Target, a DUF7683 domain-containing protein from Streptomycetaceae (possibly a single domain of it): MPPDDLNMVWRISAFRGDHSLHSELPIGKDQLAKLREVVAPDPDDPWYMFSYPVPLDVWSKVNEILHCGPPDPDLEYFISGYAADR

Starting design, a minibinder of 91 residues: MSLEEKFEKFFKDVEENFGEEALAILKKALYEIKEKKGVSPKEFLEYLIENGKDFEIEKLLEAIKNGELDPKTSLPRLIAILYYNYIEAMR

Predicted structure:
Amino acid sequence: MPPDDLNMVWRISAFRGDHSLHSELPIGKDQLAKLREVVAPDPDDPWYMFSYPVPLDVWSKVNEILHCGPPDPDLEYFISGYAADR
Amino acid sequence: MSLEEKFEKFFKDVEENFGEEALAILKKALYEIKEKKGVSPKEFLEYLIENGKDFEIEKLLEAIKNGELDPKTSLPRLIAILYYNYIEAMR
Repeated sequence: MPPDDLNMVWRISAFRGDHSLHSELPIGKDQLAKLREVVAPDPDDPWYMFSYPVPLDVWSKVNEILHCGPPDPDLEYFISGYAADR
Repeated sequence: MSLEEKFEKFFKDVEENFGEEALAILKKALYEIKEKKGVSPKEFLEYLIENGKDFEIEKLLEAIKNGELDPKTSLPRLIAILYYNYIEAMR
């Protein structure tokens, strides 16, 4: 569990085949709680401080949570957490 | 400084100096190293935080910050250098 003085934001990042960043989808805290059941982080990284793949085969659940539409099959999707600005 | 705090500071330093896109690319590259080489991203990054100064990583990051190197093309090179040094240190 992250310390209380950490303010974090979470996103799903979509990468092109050349590994460049295509786009990002913001994730709210309530949405993240639901996404943990779909794309669980490693037990020692509950904050998604590292990046975790979001497989395309779970995207119907992702769409139900984020209302983001269908995935682009040419992109790779990852969930990660970032420090929020102060 | 705890290990968690070291990870947070490292990622924050990358984002502040090189931008959010560079940080996202770095984290994806750490995942790919784990996938290809079987080394956890946490173990690899822990090594980098403790030994990065020995590999002139700060000079490379400064050059990216100063616009002398493109972070999109420099981050994969940085990761390769750090991975090589990590594997060598594990021997």

The site combined target strands carrying F15, F78 and Y82 with a loop carrying W47, M49 and F50. Binder F7, F11, L30, P41, K42 and L45, from the first three helices, gathered around target F50. Binder helix 2 lay against the strands, setting L23 on target Y82 and Y31 on target P53 and F78. Between those two binder residues, K27 hydrogen-bonded to both loop and strand. Salt bridges joined binder E20, K28 and K42 to target R11, E76 and D44, respectively.

All structures and outcomes described here were computed by a prediction model, and real binding may differ.

## Candidate 1: L23Y

The change L23Y, in binder helix 2, was predicted to diminish binding greatly compared with the starting design. The leucine had rested against the ring of target Y82. With tyrosine, the binder could not be placed reliably on the target. A larger, more rigid side chain with a polar tip may have fitted poorly in that space. The starting design remained the running best.

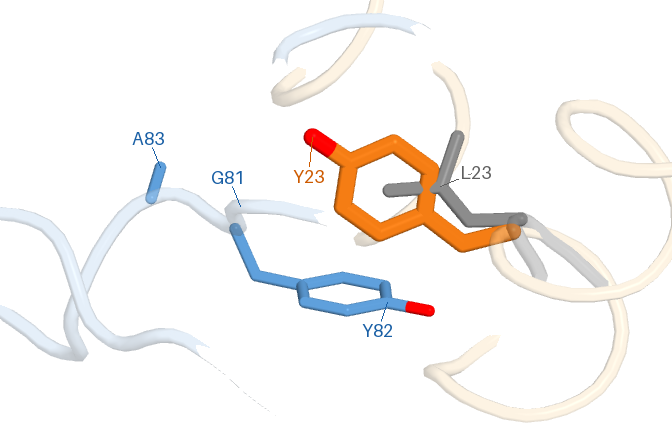
Binder L23Y beside target G81, Y82 and A83, with the old side chain in gray, the new one in orange and target residues in blue. Only one of the repeated predictions is pictured each time, with dashes for its possible hydrogen bonds; the description keeps to bonds found in a majority of the models.

## Candidate 2: F11T

In binder helix 1, F11T was predicted to be strongly deleterious and was dropped. The phenylalanine had covered target M49 and F50, and the variant gave no dependable complex. Threonine is short and partly polar, so it probably could not replace the broad nonpolar surface that the ring offered this loop.

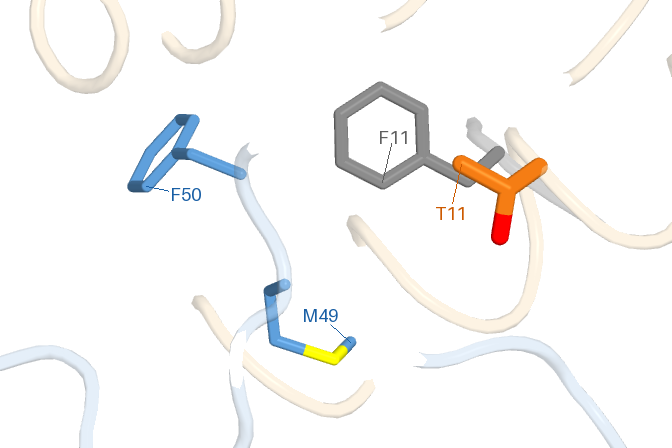
Binder F11T with target M49 and F50.

## Candidate 3: L23F, S40D and L60Y

Combining L23F in helix 2, S40D in a loop and L60Y in helix 4 was predicted to diminish binding sharply, and none was kept. Of these binder positions, only L23 had been in steady contact with the target, at Y82. The variant's placement was uncertain. A ring at position 23 was the natural suspect after L23Y, although the other changes could have disturbed the binder's fold.

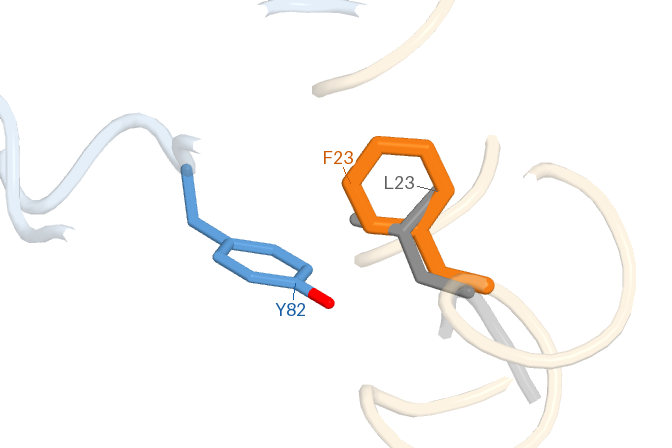
Binder L23F next to target Y82.

## Candidate 4: F11V and K27N

F11V in helix 1 and K27N in helix 2 were together predicted to be highly deleterious, leaving the running best unchanged. Binder K27 had hydrogen-bonded to target S80 and to the backbone of target M49 and G81, a role suited to a long side chain ending in an amino group. Asparagine probably lacked the reach, while valine offered target M49 and F50 less surface than phenylalanine had. No trustworthy binding arrangement emerged, and either change could have been responsible.

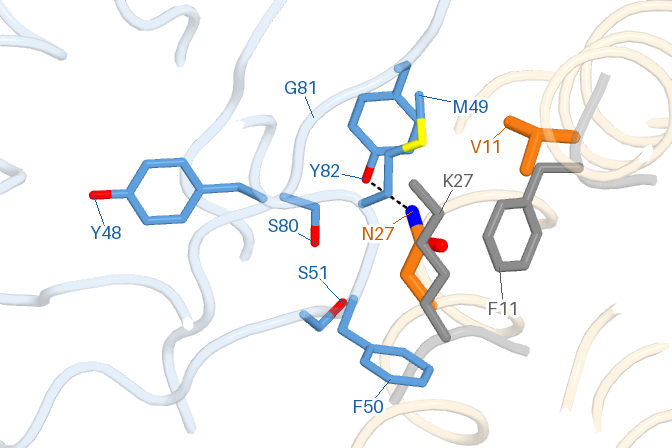
Binder K27N and F11V among target residues including M49, F50, S80 and G81.

## Candidate 5: L23I and E32S

The helix 2 pair L23I and E32S was predicted to diminish binding and was set aside. Isoleucine still touched target Y82, though its branch close to the backbone may have altered the fit. Binder E32 had hydrogen-bonded to target H19 while lying near the like charge of target E76; serine made no lasting contact. Any relief from that repulsion was apparently outweighed by the lost hydrogen bond, the new shape at position 23, or both.

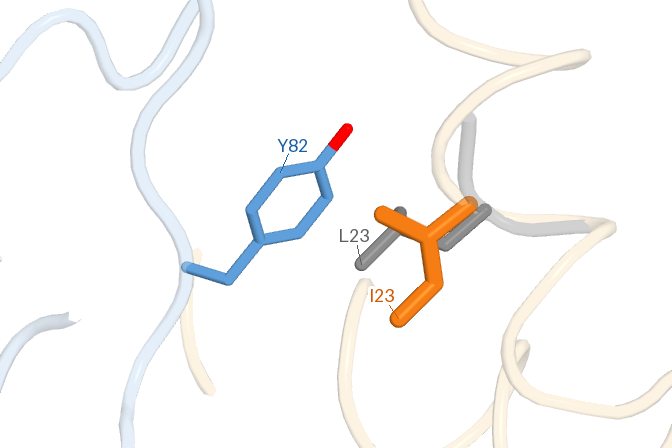
Binder L23I with target Y82.

## Candidate 6: F11L, L23F and L78I

This candidate joined F11L and L23F to L78I in helix 5 and was predicted to be severely deleterious, so the starting design stood. Binder F11 had lain on target M49 and F50, and binder L23 on target Y82, whereas L78 had no regular target partner. All three positions stayed hydrophobic, yet the binder no longer had a well-defined position on the target. That suggested side-chain shape mattered too, without showing which change cost most.

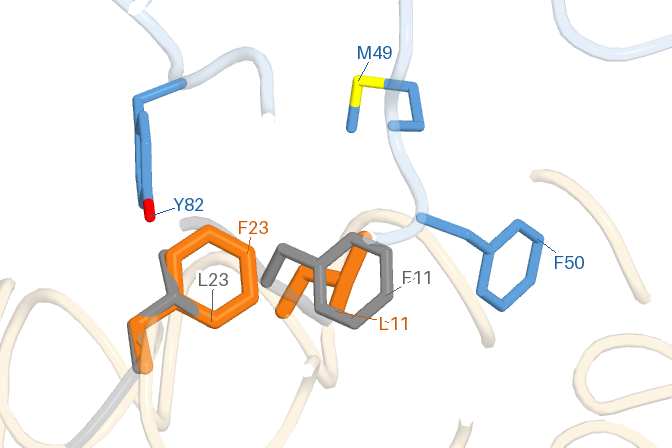
Binder F11L and L23F alongside target M49, F50 and Y82.

## Candidate 7: L30Y and E32R

Made together in helix 2, L30Y and E32R were predicted to diminish binding greatly, and both were discarded. Binder L30 had belonged to the cluster around target F50, where tyrosine may have been too bulky. Arginine in place of binder E32 could in principle attract target E76, but it also replaced the hydrogen-bond partner of target H19. The modelled complex was too uncertain to confirm either effect.

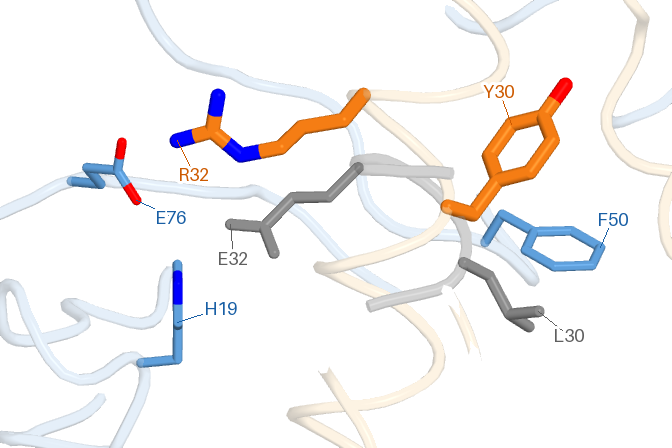
Binder E32R and L30Y with target H19, F50 and E76.

## Candidate 8: E20R and L23F

E20R with L23F, also in helix 2, was predicted to be strongly deleterious and was not adopted. Binder E20 had formed a salt bridge with target R11 while sitting close to target E24. Reversing its charge might have eased one repulsion only to create another with R11. There was no reliable placement to inspect, and the accompanying ring beside target Y82 meant the reversal could not be judged alone.

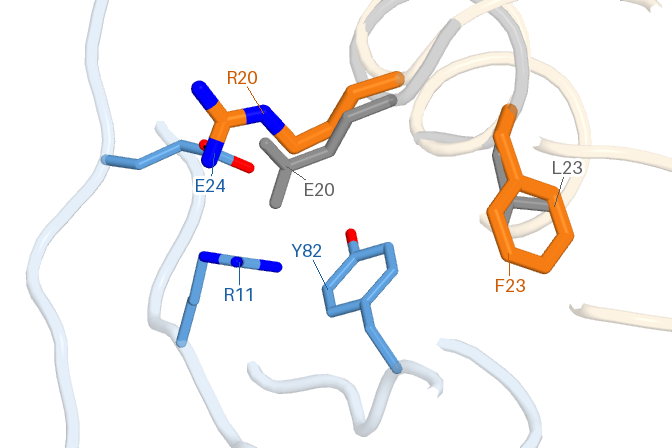
Binder E20R and L23F near target R11, E24 and Y82.

## Candidate 9: F18Y and L26F

F18Y in helix 1 and L26F in helix 2 were together predicted to boost binding, and this candidate became the running best. Neither position held a steady target contact before or after. Elsewhere, binder E21 gained a hydrogen bond to the backbone of target L21, and binder K72 came to rest on target S20. The larger side chains may have adjusted how the helices sat together, bringing the binder closer to that target loop.

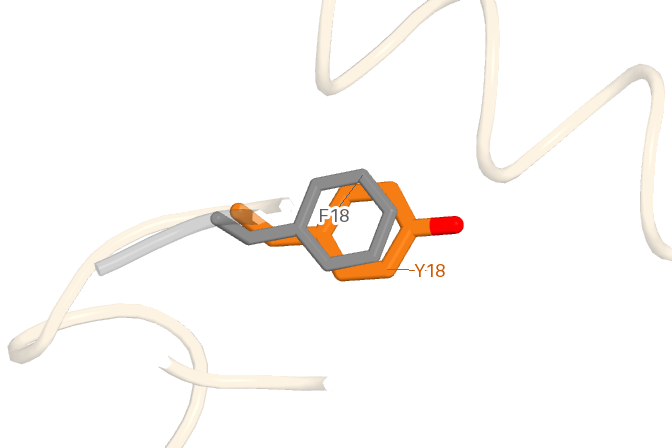
Binder F18Y, with no target residue near enough to be drawn.

## Candidate 10: S74G and L75I

The neighbouring helix 5 changes S74G and L75I were predicted to be beneficial, and both were carried forward. Neither the old nor the new residues engaged the target consistently, but nearby binder K72 added a contact with target D18. A small shift of helix 5 was a plausible explanation, though it could not be assigned to either change.

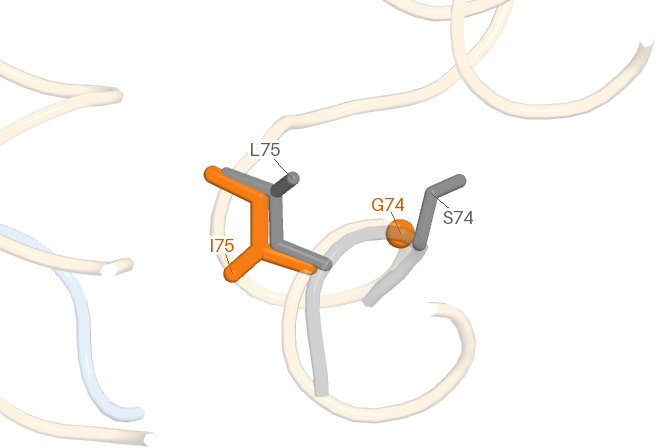
Binder S74G and L75I, with no target residue within drawing range.

## Candidate 11: E32S and L45V

Pairing E32S in helix 2 with L45V in helix 3 was predicted to diminish binding, so the running best stayed as it was. Valine still reached target F50, perhaps less snugly than leucine. Binder E32 by now showed only its proximity to target E76, which serine removed. Binder K72 gained a salt bridge to target D18, while binder E21 lost its hydrogen bond to the backbone of target L21. E32S had now appeared in two setbacks, each time with another change that could explain the result.

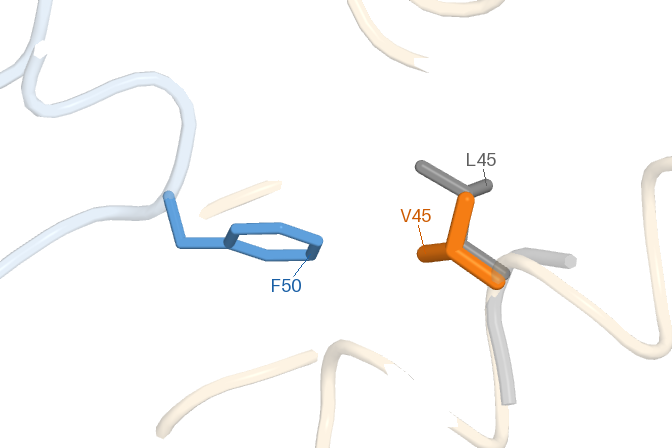
Binder L45V against target F50.

## Candidate 12: K27H and K72H

Two lysine replacements, K27H in helix 2 and K72H in helix 5, were predicted to be severely deleterious and were left behind. Binder K27 had bonded to target M49, S80 and G81 and leaned on target Y82, while binder K72 had touched target D18 and S20. The variant could not be positioned with any certainty. Histidine is shorter and mostly uncharged, so failure to reproduce the bonds of K27 was a likely cause, with K72H possibly contributing.

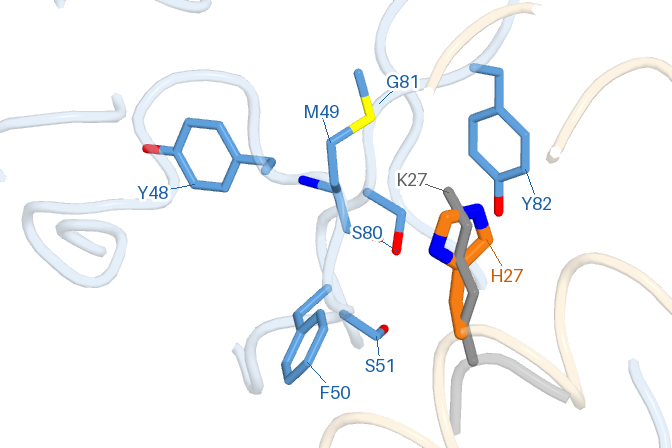
Binder K27H amid target residues including M49, S80, G81 and Y82.

## Candidate 13: A29S, L48I and F55D

A29S in helix 2, L48I in helix 3 and F55D in helix 4 were jointly predicted to boost binding, and all three entered the running best. None of these positions had a persistent target contact in either form. Binder K72 gained a salt bridge with target D18, and binder K28 lost a hydrogen bond to target H19. The contacts did not explain the gain well, since the same salt bridge had appeared in candidate 11.

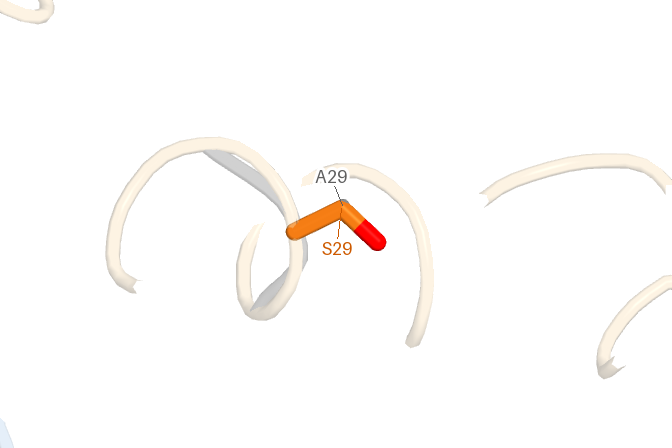
Binder A29S, too far from the target for any of its residues to be drawn.

## Candidate 14: L23F

On its own, L23F in helix 2 was predicted to diminish binding greatly and was rejected. Phenylalanine still met target Y82, but contacts shifted elsewhere. Binder F7 and F11 both lost target F50, and binder K28 no longer lay against target E76. In exchange, K28 regained its hydrogen bond to target H19, and binder Y31 picked up target S51 and Y52.

The larger ring seemed to displace the binder enough to loosen helix 1 from target F50. This made L23F a likely contributor in candidates 3, 6 and 8, without clearing the changes that accompanied it.

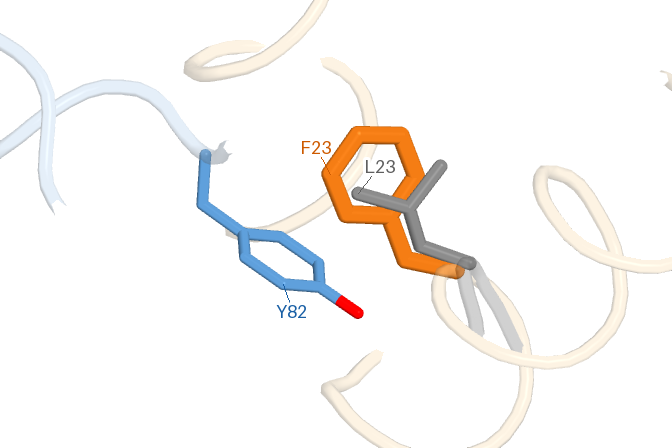
Binder L23F and target Y82 in close-up.

## Candidate 15: K72E

The charge reversal K72E, in helix 5, was predicted to be roughly neutral, and the running best kept its lysine. That lysine had touched target D18, H19 and S20 and formed a salt bridge with D18. Glutamate retained H19 and S20 but lost D18, while binder F7 gained a contact with target M49. The salt bridge therefore appeared to contribute little, as is common for charge pairs exposed to water.

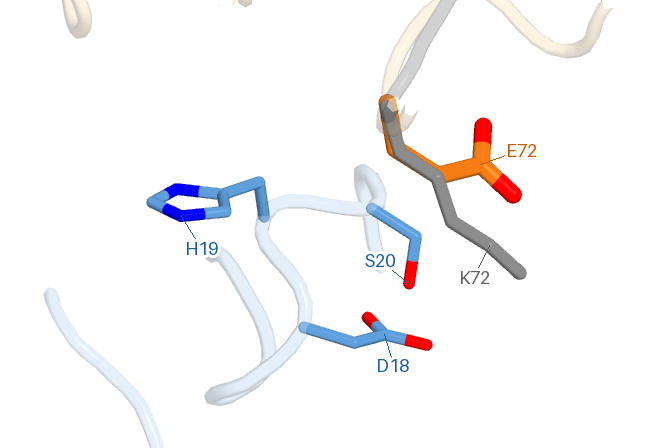
Binder K72E beside target D18, H19 and S20.

## Candidate 16: E16D and K27T

E16D in helix 1 combined with K27T in helix 2 was predicted to be highly deleterious, and neither was retained. Binder E16 had formed a salt bridge with target R86, and binder K27 had kept its hydrogen bonds to target M49, S80 and G81. The variant yielded no credible complex. Aspartate preserved the charge on a shorter arm, whereas threonine gave up both charge and reach. K27T was thus the likelier cause, although position 27 had not been changed alone.

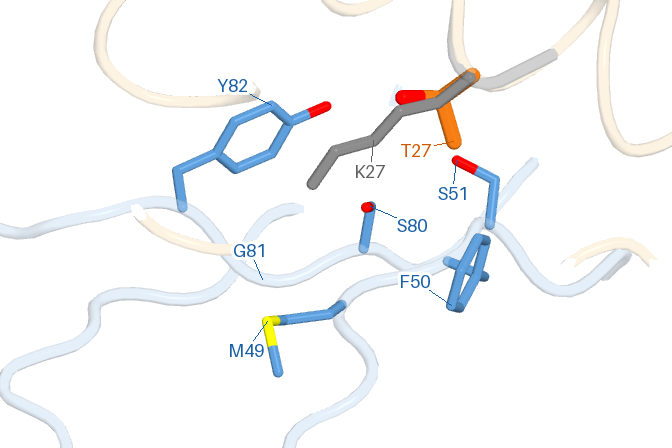
Binder K27T, overlaid on the earlier design's pose, with target residues including M49, S80 and G81.

## Candidate 17: E8L

The single helix 1 change E8L was predicted to be beneficial and was kept. Glutamate had only grazed target M49 and A83. Leucine settled against both and also reached target M8, while binder A24 gained a contact with target L21. The two methionines and the alanine formed a nonpolar patch, which probably suited leucine better than a carboxylate that is costly to remove from water.

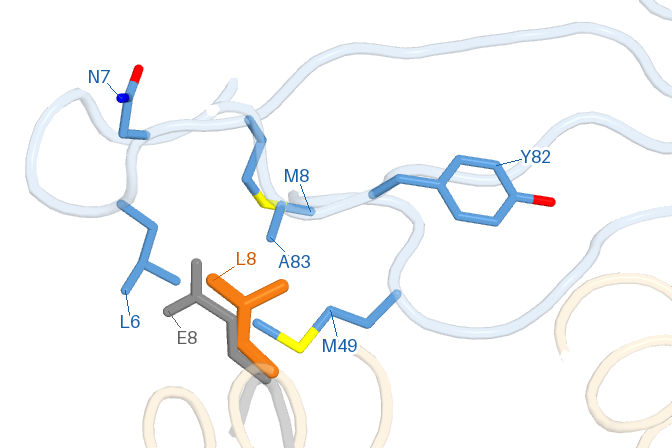
Binder E8L facing target residues including M8, M49 and A83.

## The final design

Candidate 17 was the best design overall and was predicted to bind far better than the start. It carried E8L, F18Y, L26F, A29S, L48I, F55D, S74G and L75I.

Final sequence: MSLEEKFLKFFKDVEENYGEEALAIFKKSLYEIKEKKGVSPKEFLEYIIENGKDDEIEKLLEAIKNGELDPKTGIPRLIAILYYNYIEAMR

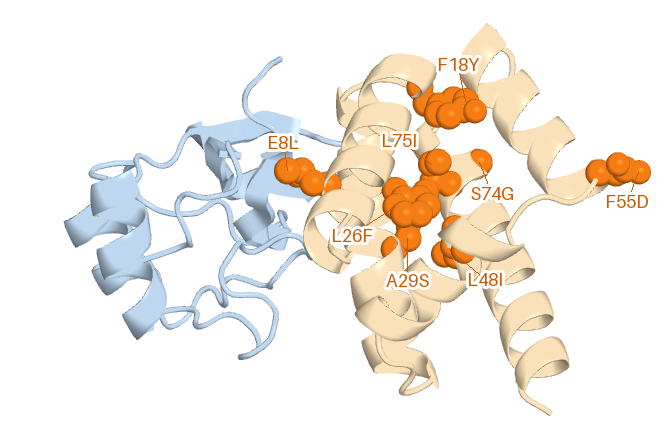
The whole final complex, with the target in pale blue, the binder in pale orange and side chains that differ from the start as orange spheres.

## What the target wants from a binder

The predictions favored a close-fitting nonpolar surface around target M49 and F50, supplied by binder F7, F11, L30, P41 and L45 and extended by L8 onto target M8 and A83. At binder position 11 they preferred phenylalanine: threonine alone was strongly deleterious, and candidates containing valine or leucine also fared badly. L30Y and L45V appeared only in losing combinations.

On helix 2, they favored leucine at position 23 against target Y82, and an aromatic ring there was the clearest thing to avoid. They also favored lysine at position 27, long enough to bond to target S80 and the backbone of M49 and G81. Every candidate that replaced it was predicted to bind far worse, though each carried a second change. Binder K28 and Y31 covered target F78 and its surroundings but were never varied.

Charge pairing was a weaker guide. Binder K72 tolerated reversal, and no candidate that removed the like charges at binder E20 or E32 came out ahead. Several grouped changes without direct target contacts were predicted to help, for reasons that remained uncertain. Overall, the predictions favored preserving binder F11, L23 and K27, placing a nonpolar side chain such as leucine at position 8, and exploring the helices behind the interface.